# Designing a minibinder for a KaiC-like protein

The target is a KaiC-like domain-containing protein from Candidatus Woesearchaeota archaeon.

Target sequence: MEEHLRKKIEEVPKKGVILFICSPDRYNETRNFILKIWTETFSKRGIYLSLNRPYENLIQNFSQSKIDHSQLFFLDNVSRSESDVDNCYFLGSDLKKLHLSLCSSVKEKSPDFMLMDSLNDLFLEDENRAKKLLEEYIKKAKVNEINGLILLIKEPIIDEIIDVHKQDIDNVVEVY

Starting binder sequence: NKAERLEELFEKLLREIPDPKEKEEFMKFFRIFMNAKGPSDRDYEDLHEVLMDLLEEYRKERR

A model of the two together, with the target as the first chain:
């Protein structure tokens, strides 16, 4: 039920580190509700860290879903581009640049929240780098008092993530 | 001073990066950080840790 899901996400505190775990068929809906609630209902500015979808695909989806992405700055870790655009840095699939660009973007943009979407594929490809990125992301959120949102698809590895970061994850929201 | 130490560390990192195009991209992000509103001690510590990790990674790759 769409309204039940919206209310569930809307009730989450707008601070701390929040892990959203969703089924694959609820992934797009969950992402879109998170963005609508944080940017529209609560007027927060955010950094969207995309690990699995190009910037152009995201903004096309958001336009079709009537999500106002003007409050978002994008870190696109999928696309390669000769030049950046006003609201996106293109990183390619180079995690080294991602770590530096995240530091720089947090300071440059002073966001209220960040959304990391999603670590699932990286955990399968390079578990050590995925763990390092997650650790750094959580640290940056905590140190800078940024609302750190993490969107993951339900998979066996999720239990390990929760166990390792139990003390640093303030809320877990499950969406089936 | 922390800014000077951070610049020295970044220059060490640049020397380990073989691809000039990759150097240019790293220089862009470093300048973005340094040109933002004056970094706090936390900001310098965060970037210092990131640069140390990157430097170690590039040194491993060059072996």
């Amino acid at each position: 039920m769409e309204e039940h899901l919206r209310k569930k996400i809307e009730e989450v505190p707008k601070k701390g580190v929040i892990l959203f775990i969703c089924s694959p068929d609820r992934y797009n809906e969950t992402r879109n509700f998170i963005l609508k609630i944080w940017t529209e209902t609560f007027s927060k500015r955010g950094i969207y860290l995309s690990l699995n979808r190009p910037y152009e695909n995201l903004i096309q989806n958001f336009s079709q879903s009537k999500i106002d992405h003007s409050q978002l700055f994008f870190l696109d870790n999928v696309s390669r581009s000769e030049s950046d655009v006003d609201n996106c840095y293109f990183l390619g699939s180079d995690l080294k640049k991602l770590h530096l660009s995240l530091c720089s973007s947090v300071k440059e943009k002073s966001p209220d929240f960040m959304l990391m979407d999603s670590l699932n594929d990286l955990f399968l490809e390079d578990e050590n780098r995925a763990k390092k990125l997650l650790e750094e992301y959580i640290k940056k959120a905590k140190v800078n008092e940024i609302n750190g949102l993490i969107l993951l698809i339900k998979e066996p590895i999720i239990d390990e993530i929760i166990d390792v970061h139990k003390q640093d994850i303030d809320n877990v929201v499950e969406v089936y | 001073n922390k800014a000077e130490r951070l610049e020295e560390l970044f220059e060490k990192l640049l020397r380990e990066i073989p691809d000039p195009k990759e150097k240019e991209e790293f220089m862009k992000f470093f300048r973005i950080f340094m040109n933002a509103k004056g970094p706090s001690d936390r900001d310098y510590e965060d970037l210092h840790e990131v640069l140390m990790d990157l430097l170690e990674e590039y040194r491993k790759e060059r072996r």

All structures here are computed, and every effect on binding is a prediction drawn from them that no experiment has checked.

## The aromatic face of helix 2 and the adjoining loop

What happens when the binder takes on Phe26→Tyr + Phe29→Tyr + Val50→Ile? Predicted affinity decreases sharply, so the starting design remains the reference, the best design so far. Both tyrosines keep the phenylalanines' contacts, but binder positions 47 and 50 lose touch with the target's Cys103. The added hydroxyls may be costly to bury near the target's Leu100, or the larger isoleucine may displace helix 3.

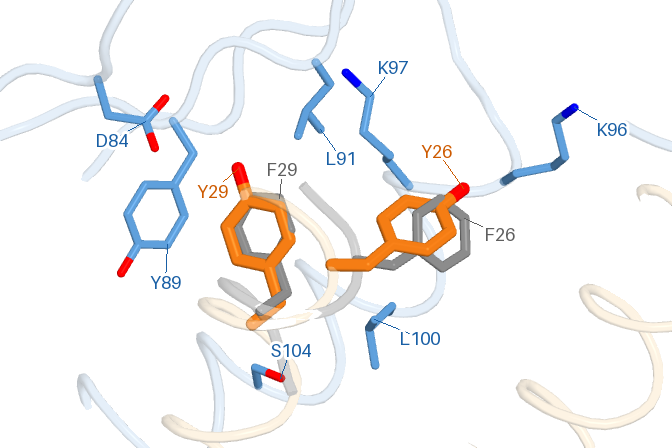
Phe29→Tyr and Phe26→Tyr near the target's Tyr89, Lys97 and Leu100, with old side chains gray, new ones orange and target residues blue. Each close-up shows one of several predicted models, with close polar atoms joined by dashes; the description keeps to bonds found in a majority of the models.

How does the binder's loop respond to two aromatic residues, Lys37→Tyr + Pro39→Trp? This candidate is a poorer predicted binder and is set aside. Neither original residue holds a lasting contact, whereas Trp39 rests against the target's Lys107 and Tyr37 grazes it. That extra contact may not repay the loss of a proline that restrains the loop.

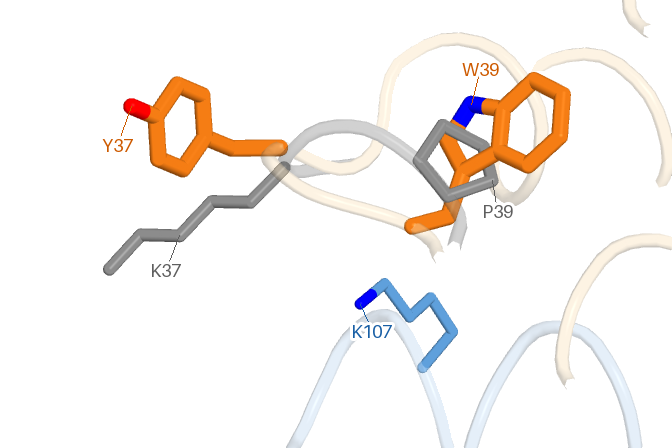
Pro39→Trp and Lys37→Tyr beside the target's Lys107.

What should we expect from Phe33→Tyr + Gly38→Pro + Leu47→Glu? A large predicted loss follows, and the reference stands. Tyr33 keeps its target neighbors, Pro38 adds little, and Glu47 gains a salt bridge to the target's Lys140. Yet the binder's Phe29 loses its backbone hydrogen bond with target Ser104, and binder Val50 leaves target His99. One plausible cost is the carboxylate that replaces a leucine against the target's Cys103.

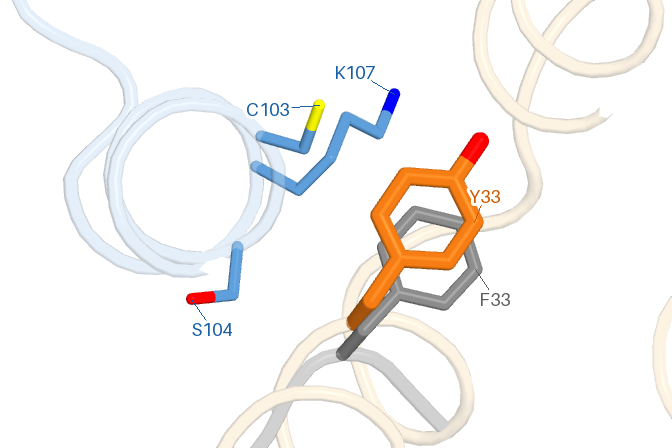
Phe33→Tyr with the target's Cys103, Ser104 and Lys107.

## The charged rim

What comes of shortening one acid and making another hydrophobic, Glu22→Asp + Asp53→Leu? Predicted affinity increases, and both mutations enter the reference. Asp22 still sits near the like charge of the target's Asp94, but now pairs with its Lys97. Leu53 gives up a salt bridge to the target's Lys132 while staying against that side chain and reaching its His99 too. Leucine may suit this spot because a histidine ring and a lysine stem both offer nonpolar surface, though either mutation could account for the gain.

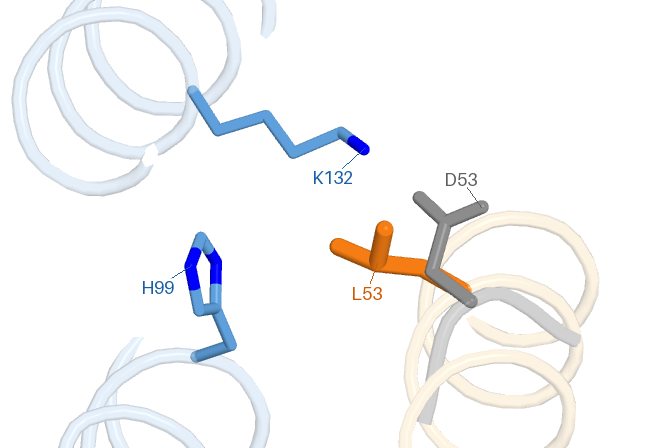
Asp53→Leu beside the target's His99 and Lys132.

How does this reference fare with Ala36→Phe + Asp46→Met + Glu57→Arg? The candidate underperforms badly in silico and is dropped. It has no reliable bound arrangement, so only the old contacts offer clues. The binder's Ala36 fits against target Lys107, where a ring may lack room, and its Glu57 lies against target Lys96, which could repel an arginine.

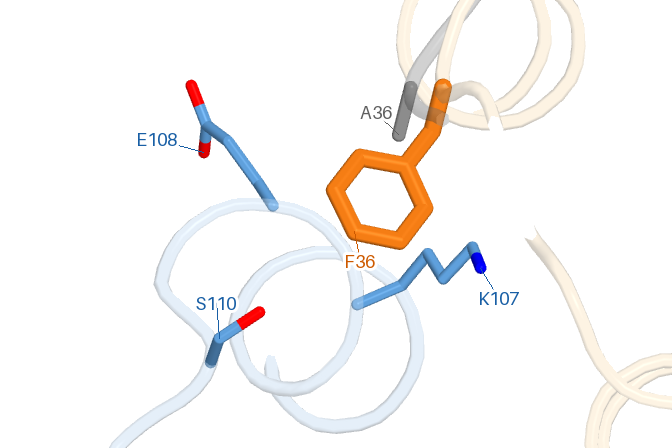
Ala36→Phe, overlaid on the reference's pose, near the target's Lys107, Glu108 and Ser110.

Do two conservative mutations, Lys37→Arg + Glu49→Gln, make a difference? Predicted affinity is essentially unchanged, and neither is kept. Arg37 gains a backbone hydrogen bond with the target's Lys107. Gln49 trades a salt bridge to target Lys139 for a hydrogen bond, while removing a like charge near target Glu136, so lost attraction and relieved repulsion may roughly cancel.

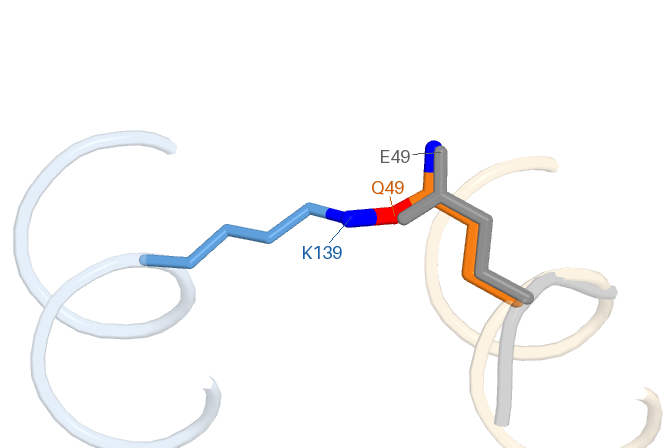
Glu49→Gln beside the target's Lys139.

## The center and flanks of helix 2

What if two phenylalanines change together, Phe26→Met + Phe33→Tyr? The candidate draws level in silico, leaving the reference in place. Met26 covers the same target residues as the ring did, Lys96, Lys97 and Leu100, suggesting that a flexible hydrophobic chain can serve here. Tyr33 retains its contacts and adds a backbone hydrogen bond with target Lys107. The earlier loss involving Tyr33 therefore probably owes more to its companion mutations.

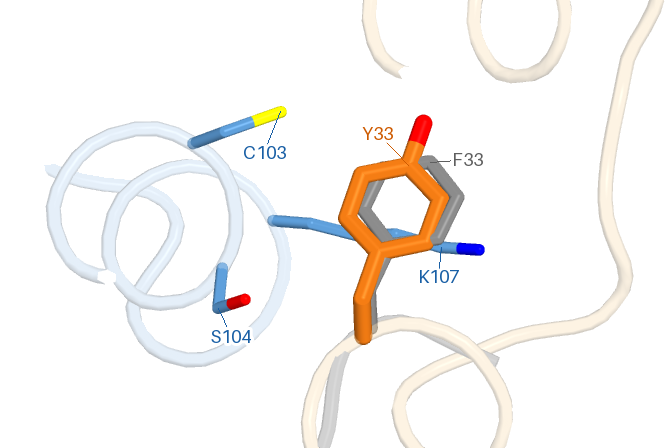
Phe33→Tyr alongside the target's Cys103, Ser104 and Lys107.

How do three polar replacements, Phe29→Gln + Leu54→Gln + Tyr58→Glu, affect the interface? They are predicted to destabilize the complex severely and are discarded. No dependable pose emerges. In the reference, the binder's Phe29 nestles among the target's Tyr89, Leu91, Leu100 and Ser101, while binder Leu54 and Tyr58 lie against target Lys96. Removing so much nonpolar surface at once probably undermines the packing of both helices.

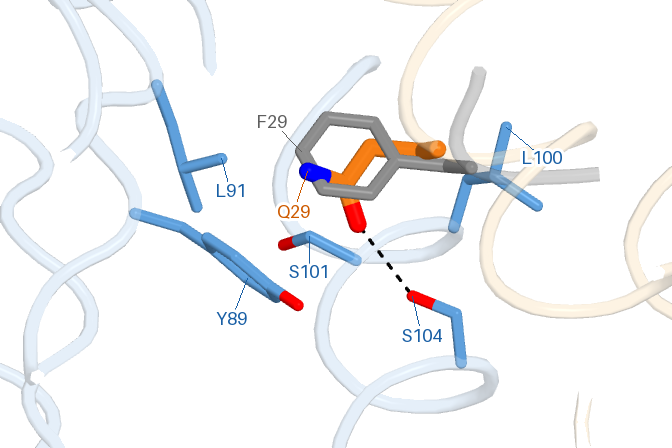
Phe29→Gln among the target's Tyr89, Leu91, Leu100 and Ser101.

Where does Phe26→Leu + Ile32→Ser + Ala36→Thr take the design? It becomes a much poorer predicted binder, so the reference holds. Leu26 keeps the target's Leu100 but loses its Lys96 and Lys97, and binder Asp22 loses its salt bridge. Ser32 surrenders the contacts with target Tyr89, Ser104 and Glu108, and Thr36 only skims target Lys107. New contacts between helix 3 and the target's Asn144 apparently cannot compensate.

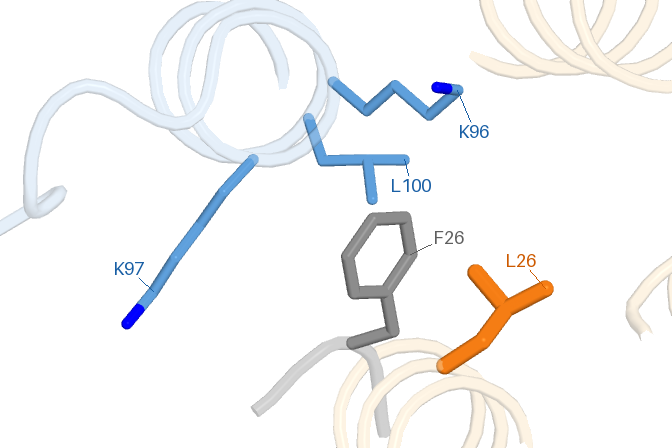
Phe26→Leu with the target's Lys96, Lys97 and Leu100.

And what of Phe29→His + Tyr58→Val? There is no clear predicted change, and the pair is not adopted. His29 loses the target's Leu91 but still meets its Tyr89, Leu100 and Ser101 and hydrogen-bonds to its Ser104. Val58 stays against target Lys96. A flat ring at 29 and a nonpolar group at 58 seem to preserve much of what matters.

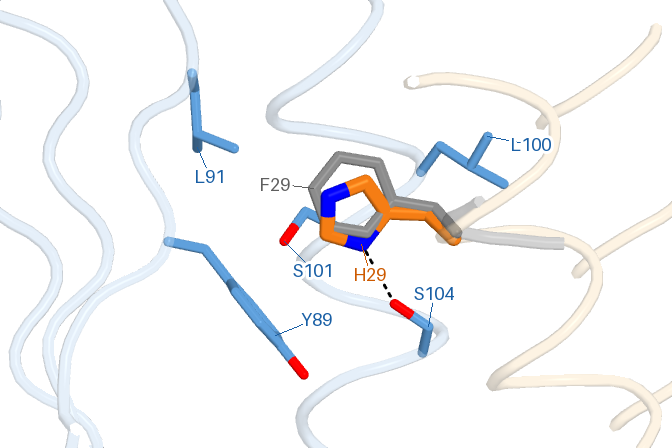
Phe29→His among the target's Tyr89, Leu91, Leu100 and Ser104.

What follows from replacing two lysines, Lys28→His + Lys37→Leu? Predicted affinity decreases steeply, and both lysines stay. The binder's Lys28 forms a salt bridge with the target's Asp84, whereas the shorter, mostly neutral histidine only brushes it. Position 37 has no persistent contact before or after, which makes the lost ion pair the likelier cause, although it is not tested alone.

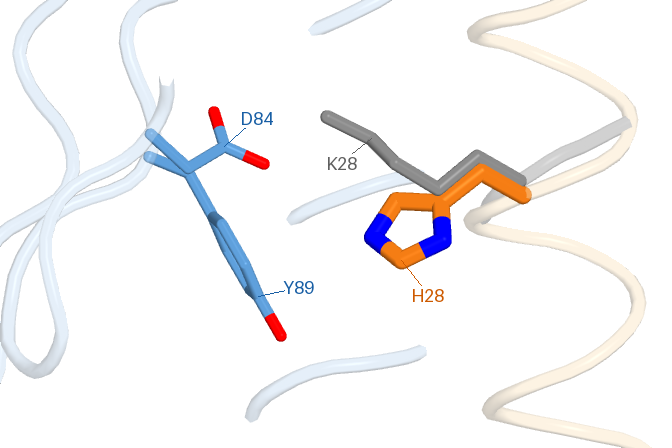
Lys28→His near the target's Asp84 and Tyr89.

## The surface shared by helices 2 and 3

How does Leu47→Phe + Glu49→Met + Tyr58→Glu compare with the reference? It underperforms in silico and is left behind. Phe47 reaches the target's Leu100 as well as its Cys103, and Glu58 pairs with its Lys96. However, Met49 forfeits the salt bridge to target Lys139, and the binder's Phe33 and Leu53 lose target Cys103 and His99, respectively. The bulky ring may win its contacts at its neighbors' expense.

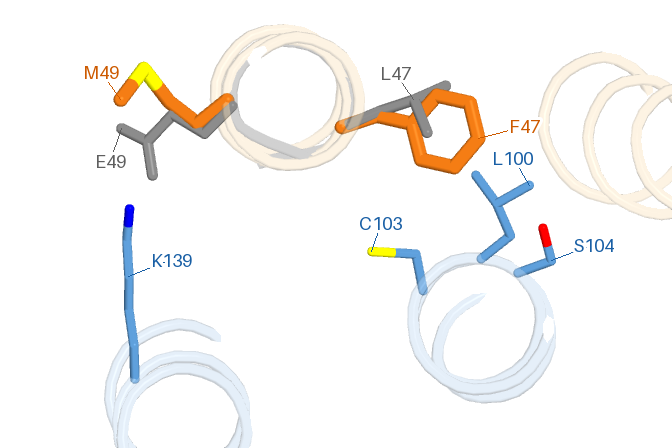
Leu47→Phe and Glu49→Met with the target's Leu100, Cys103 and Lys139.

What does Pro39→His + Leu47→Pro + Glu49→Tyr do? It brings a large predicted loss and goes no further. The binder cannot be placed on the target with any certainty. Proline lacks the backbone hydrogen that a helix relies on and may distort helix 3 just where it meets target Cys103, while tyrosine cannot reproduce the salt bridge to target Lys139.

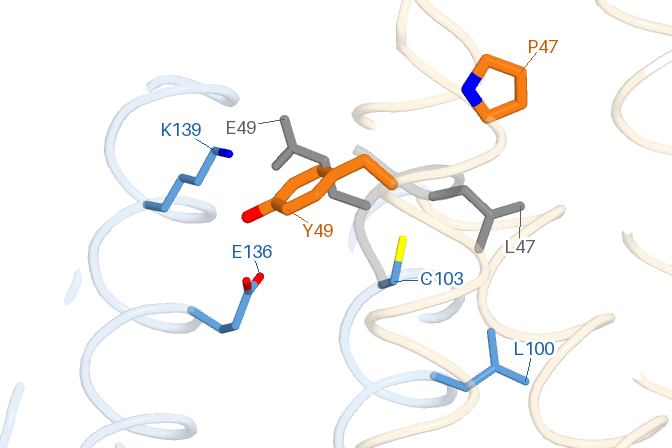
Leu47→Pro and Glu49→Tyr, overlaid on the reference's pose, near the target's Cys103, Glu136 and Lys139.

What would you predict for Phe26→Lys + Phe29→Ala + Leu47→Phe? This is a far poorer predicted binder, and the reference is retained. Its bound position is unresolved, but the old contacts suggest why it suffers. Alanine removes the ring that lies among the target's Tyr89, Leu91 and Leu100, and lysine brings positive charge to a position facing the target's Lys96 and Lys97.

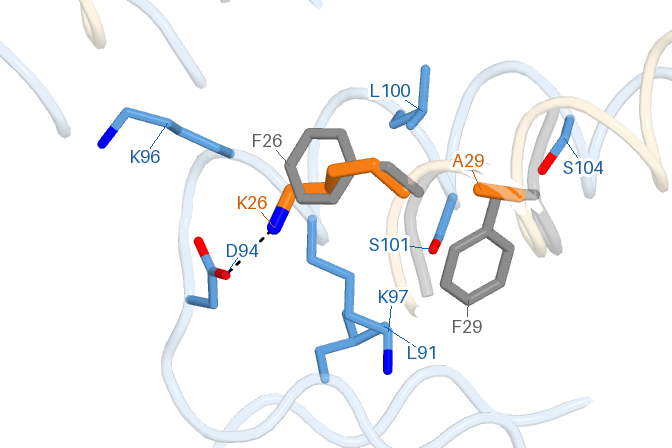
Phe26→Lys and Phe29→Ala with the target's Leu91, Lys96, Lys97 and Leu100.

How does the target receive Asp22→Tyr + Glu25→Lys + Leu47→Lys? The combination is predicted to destabilize the complex greatly and is rejected. Modeling settles on no convincing arrangement. Both binder acids that pair with the target's Lys97 are gone, one replaced by a potentially repelling charge, and another lysine takes over the nonpolar contact with target Cys103. Any of these could contribute.

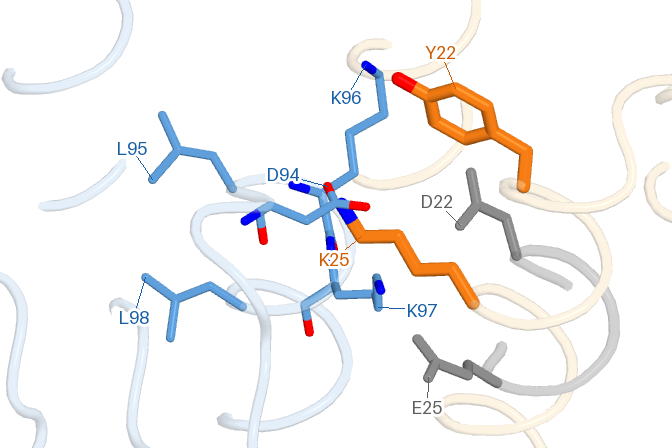
Asp22→Tyr and Glu25→Lys, overlaid on the reference's pose, near the target's Asp94, Lys96 and Lys97.

What is the effect of Leu53→Gln + Glu61→Leu, farther along helix 3? The result is a predicted loss, so neither carries forward. Gln53 loses the target's His99 and scarcely reaches its Lys132, while Leu61 gives up salt bridges to its Lys96 and Arg129. This fits a preference for nonpolar surface at 53 and negative charge at 61, without separating the two.

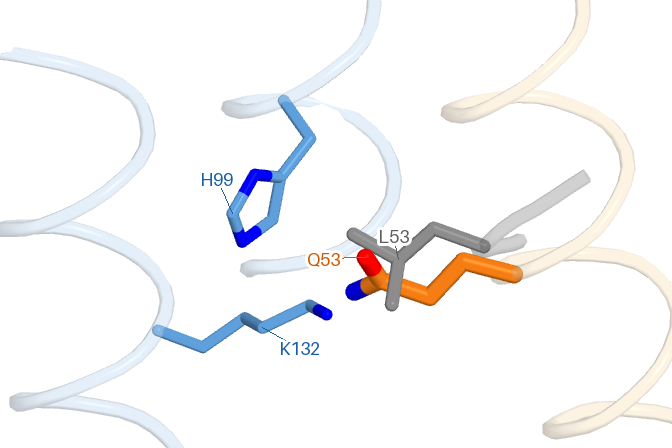
Leu53→Gln beside the target's His99 and Lys132.

Which way does Ile32→Val + Asp46→Thr + Val50→Met tip the balance? Predicted affinity decreases greatly, and the reference is unchanged. The shorter Val32 no longer reaches the target's Tyr89, and position 46 remains marginal. Met50 extends to target Cys103 and Glu136, but the binder's Phe33 and Leu53 lose their respective holds on target Cys103 and His99. The longer chain may crowd this part of the interface.

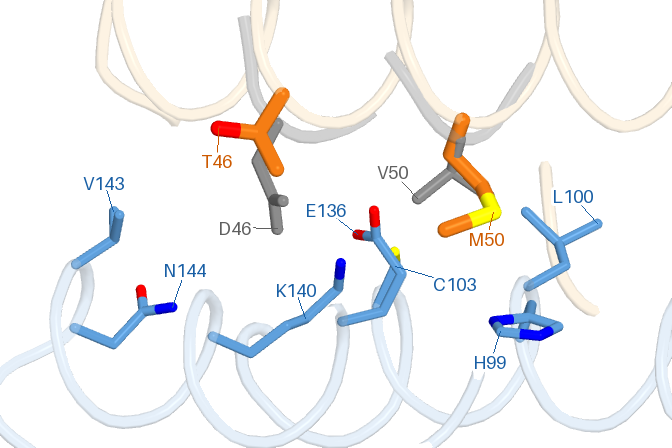
Val50→Met and Asp46→Thr with the target's His99, Cys103, Glu136 and Lys140.

How does Phe26→Leu + Phe29→Tyr + Glu61→Gln turn out? It underperforms the reference in silico and is not kept. Tyr29 adds a hydrogen bond to the target's Asp84, but Gln61 loses the salt bridges to its Lys96 and Arg129. As in the other candidate with Leu26, that position loses target Lys96 and binder Asp22 no longer pairs with target Lys97, hinting that leucine fills this site less well than phenylalanine or methionine.

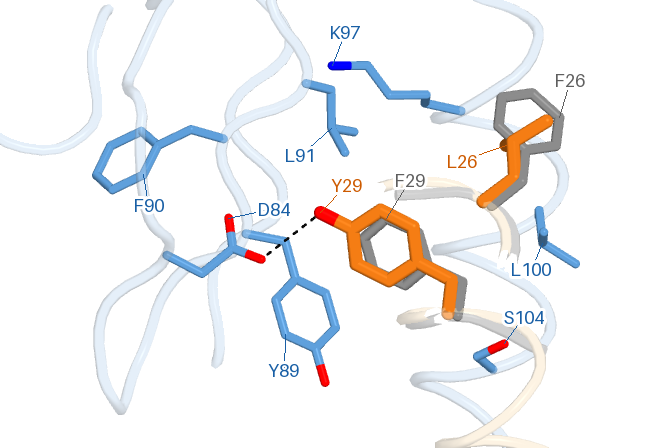
Phe29→Tyr and Phe26→Leu near the target's Asp84, Tyr89, Lys97 and Leu100.

What happens with Gly38→Glu + Leu47→Ile + Tyr58→Phe? The candidate is a better predicted binder and becomes the reference. Glu38 gains a backbone hydrogen bond with the target's Lys107, where glycine has no stable contact. The binder's Ile47 and Val50 now both meet target Leu100 and Cys103, and Phe58 stays against target Lys96. A closer nonpolar fit and an anchored loop are plausible explanations, but no single mutation can be credited.

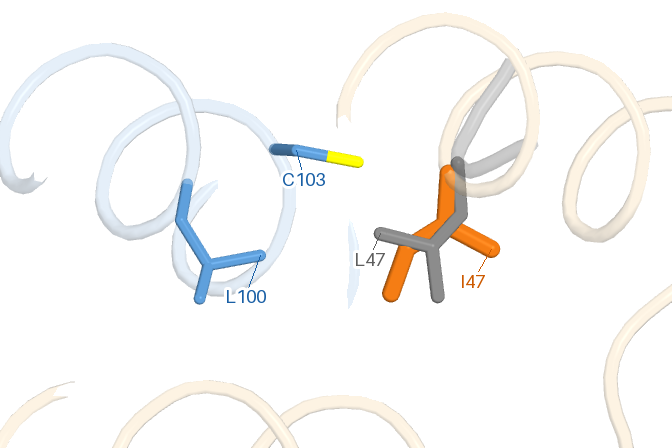
Leu47→Ile beside the target's Leu100 and Cys103.

## The whole interface

The best design overall carries Glu22→Asp + Gly38→Glu + Leu47→Ile + Asp53→Leu + Tyr58→Phe. It shows a large predicted gain over the start, with a confidently modeled interface.

Final binder sequence: NKAERLEELFEKLLREIPDPKDKEEFMKFFRIFMNAKEPSDRDYEDIHEVLMLLLEEFRKERR

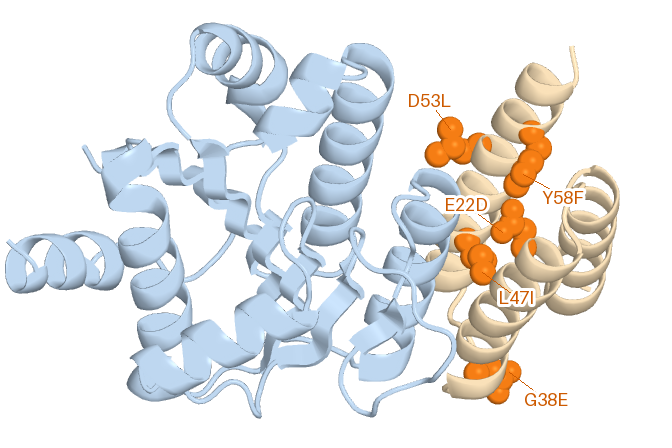
The final complex, with the target pale blue, the binder pale orange and the side chains that differ from the start as orange spheres.

What, then, does this target want? Since every candidate combines mutations, the preferences at single positions are inferences. The predictions favor a nonpolar center covering the target's Tyr89, Leu100 and Cys103. On the binder's helix 2, that means phenylalanine or perhaps methionine at 26, rings at 29 and 33, isoleucine at 32 and a small residue at 36. On helix 3, it means compact Ile47 and Val50, with Leu53 against target His99 and nonpolar residues at 54 and 58 along target Lys96.

Around that center, the predictions favor complementary charges: binder acids at 22 and 25 for target Lys97, an acid at 61 for target Lys96 and Arg129, and a lysine at 28 for target Asp84. The binder's loop can add backbone hydrogen bonds with target Lys107. They disfavor stripping the rings from helix 2 in favor of small or charged residues, placing a charge or proline at 47, and enlarging 36, 47 or 50. An added contact is worth little if it costs the neighboring residues theirs.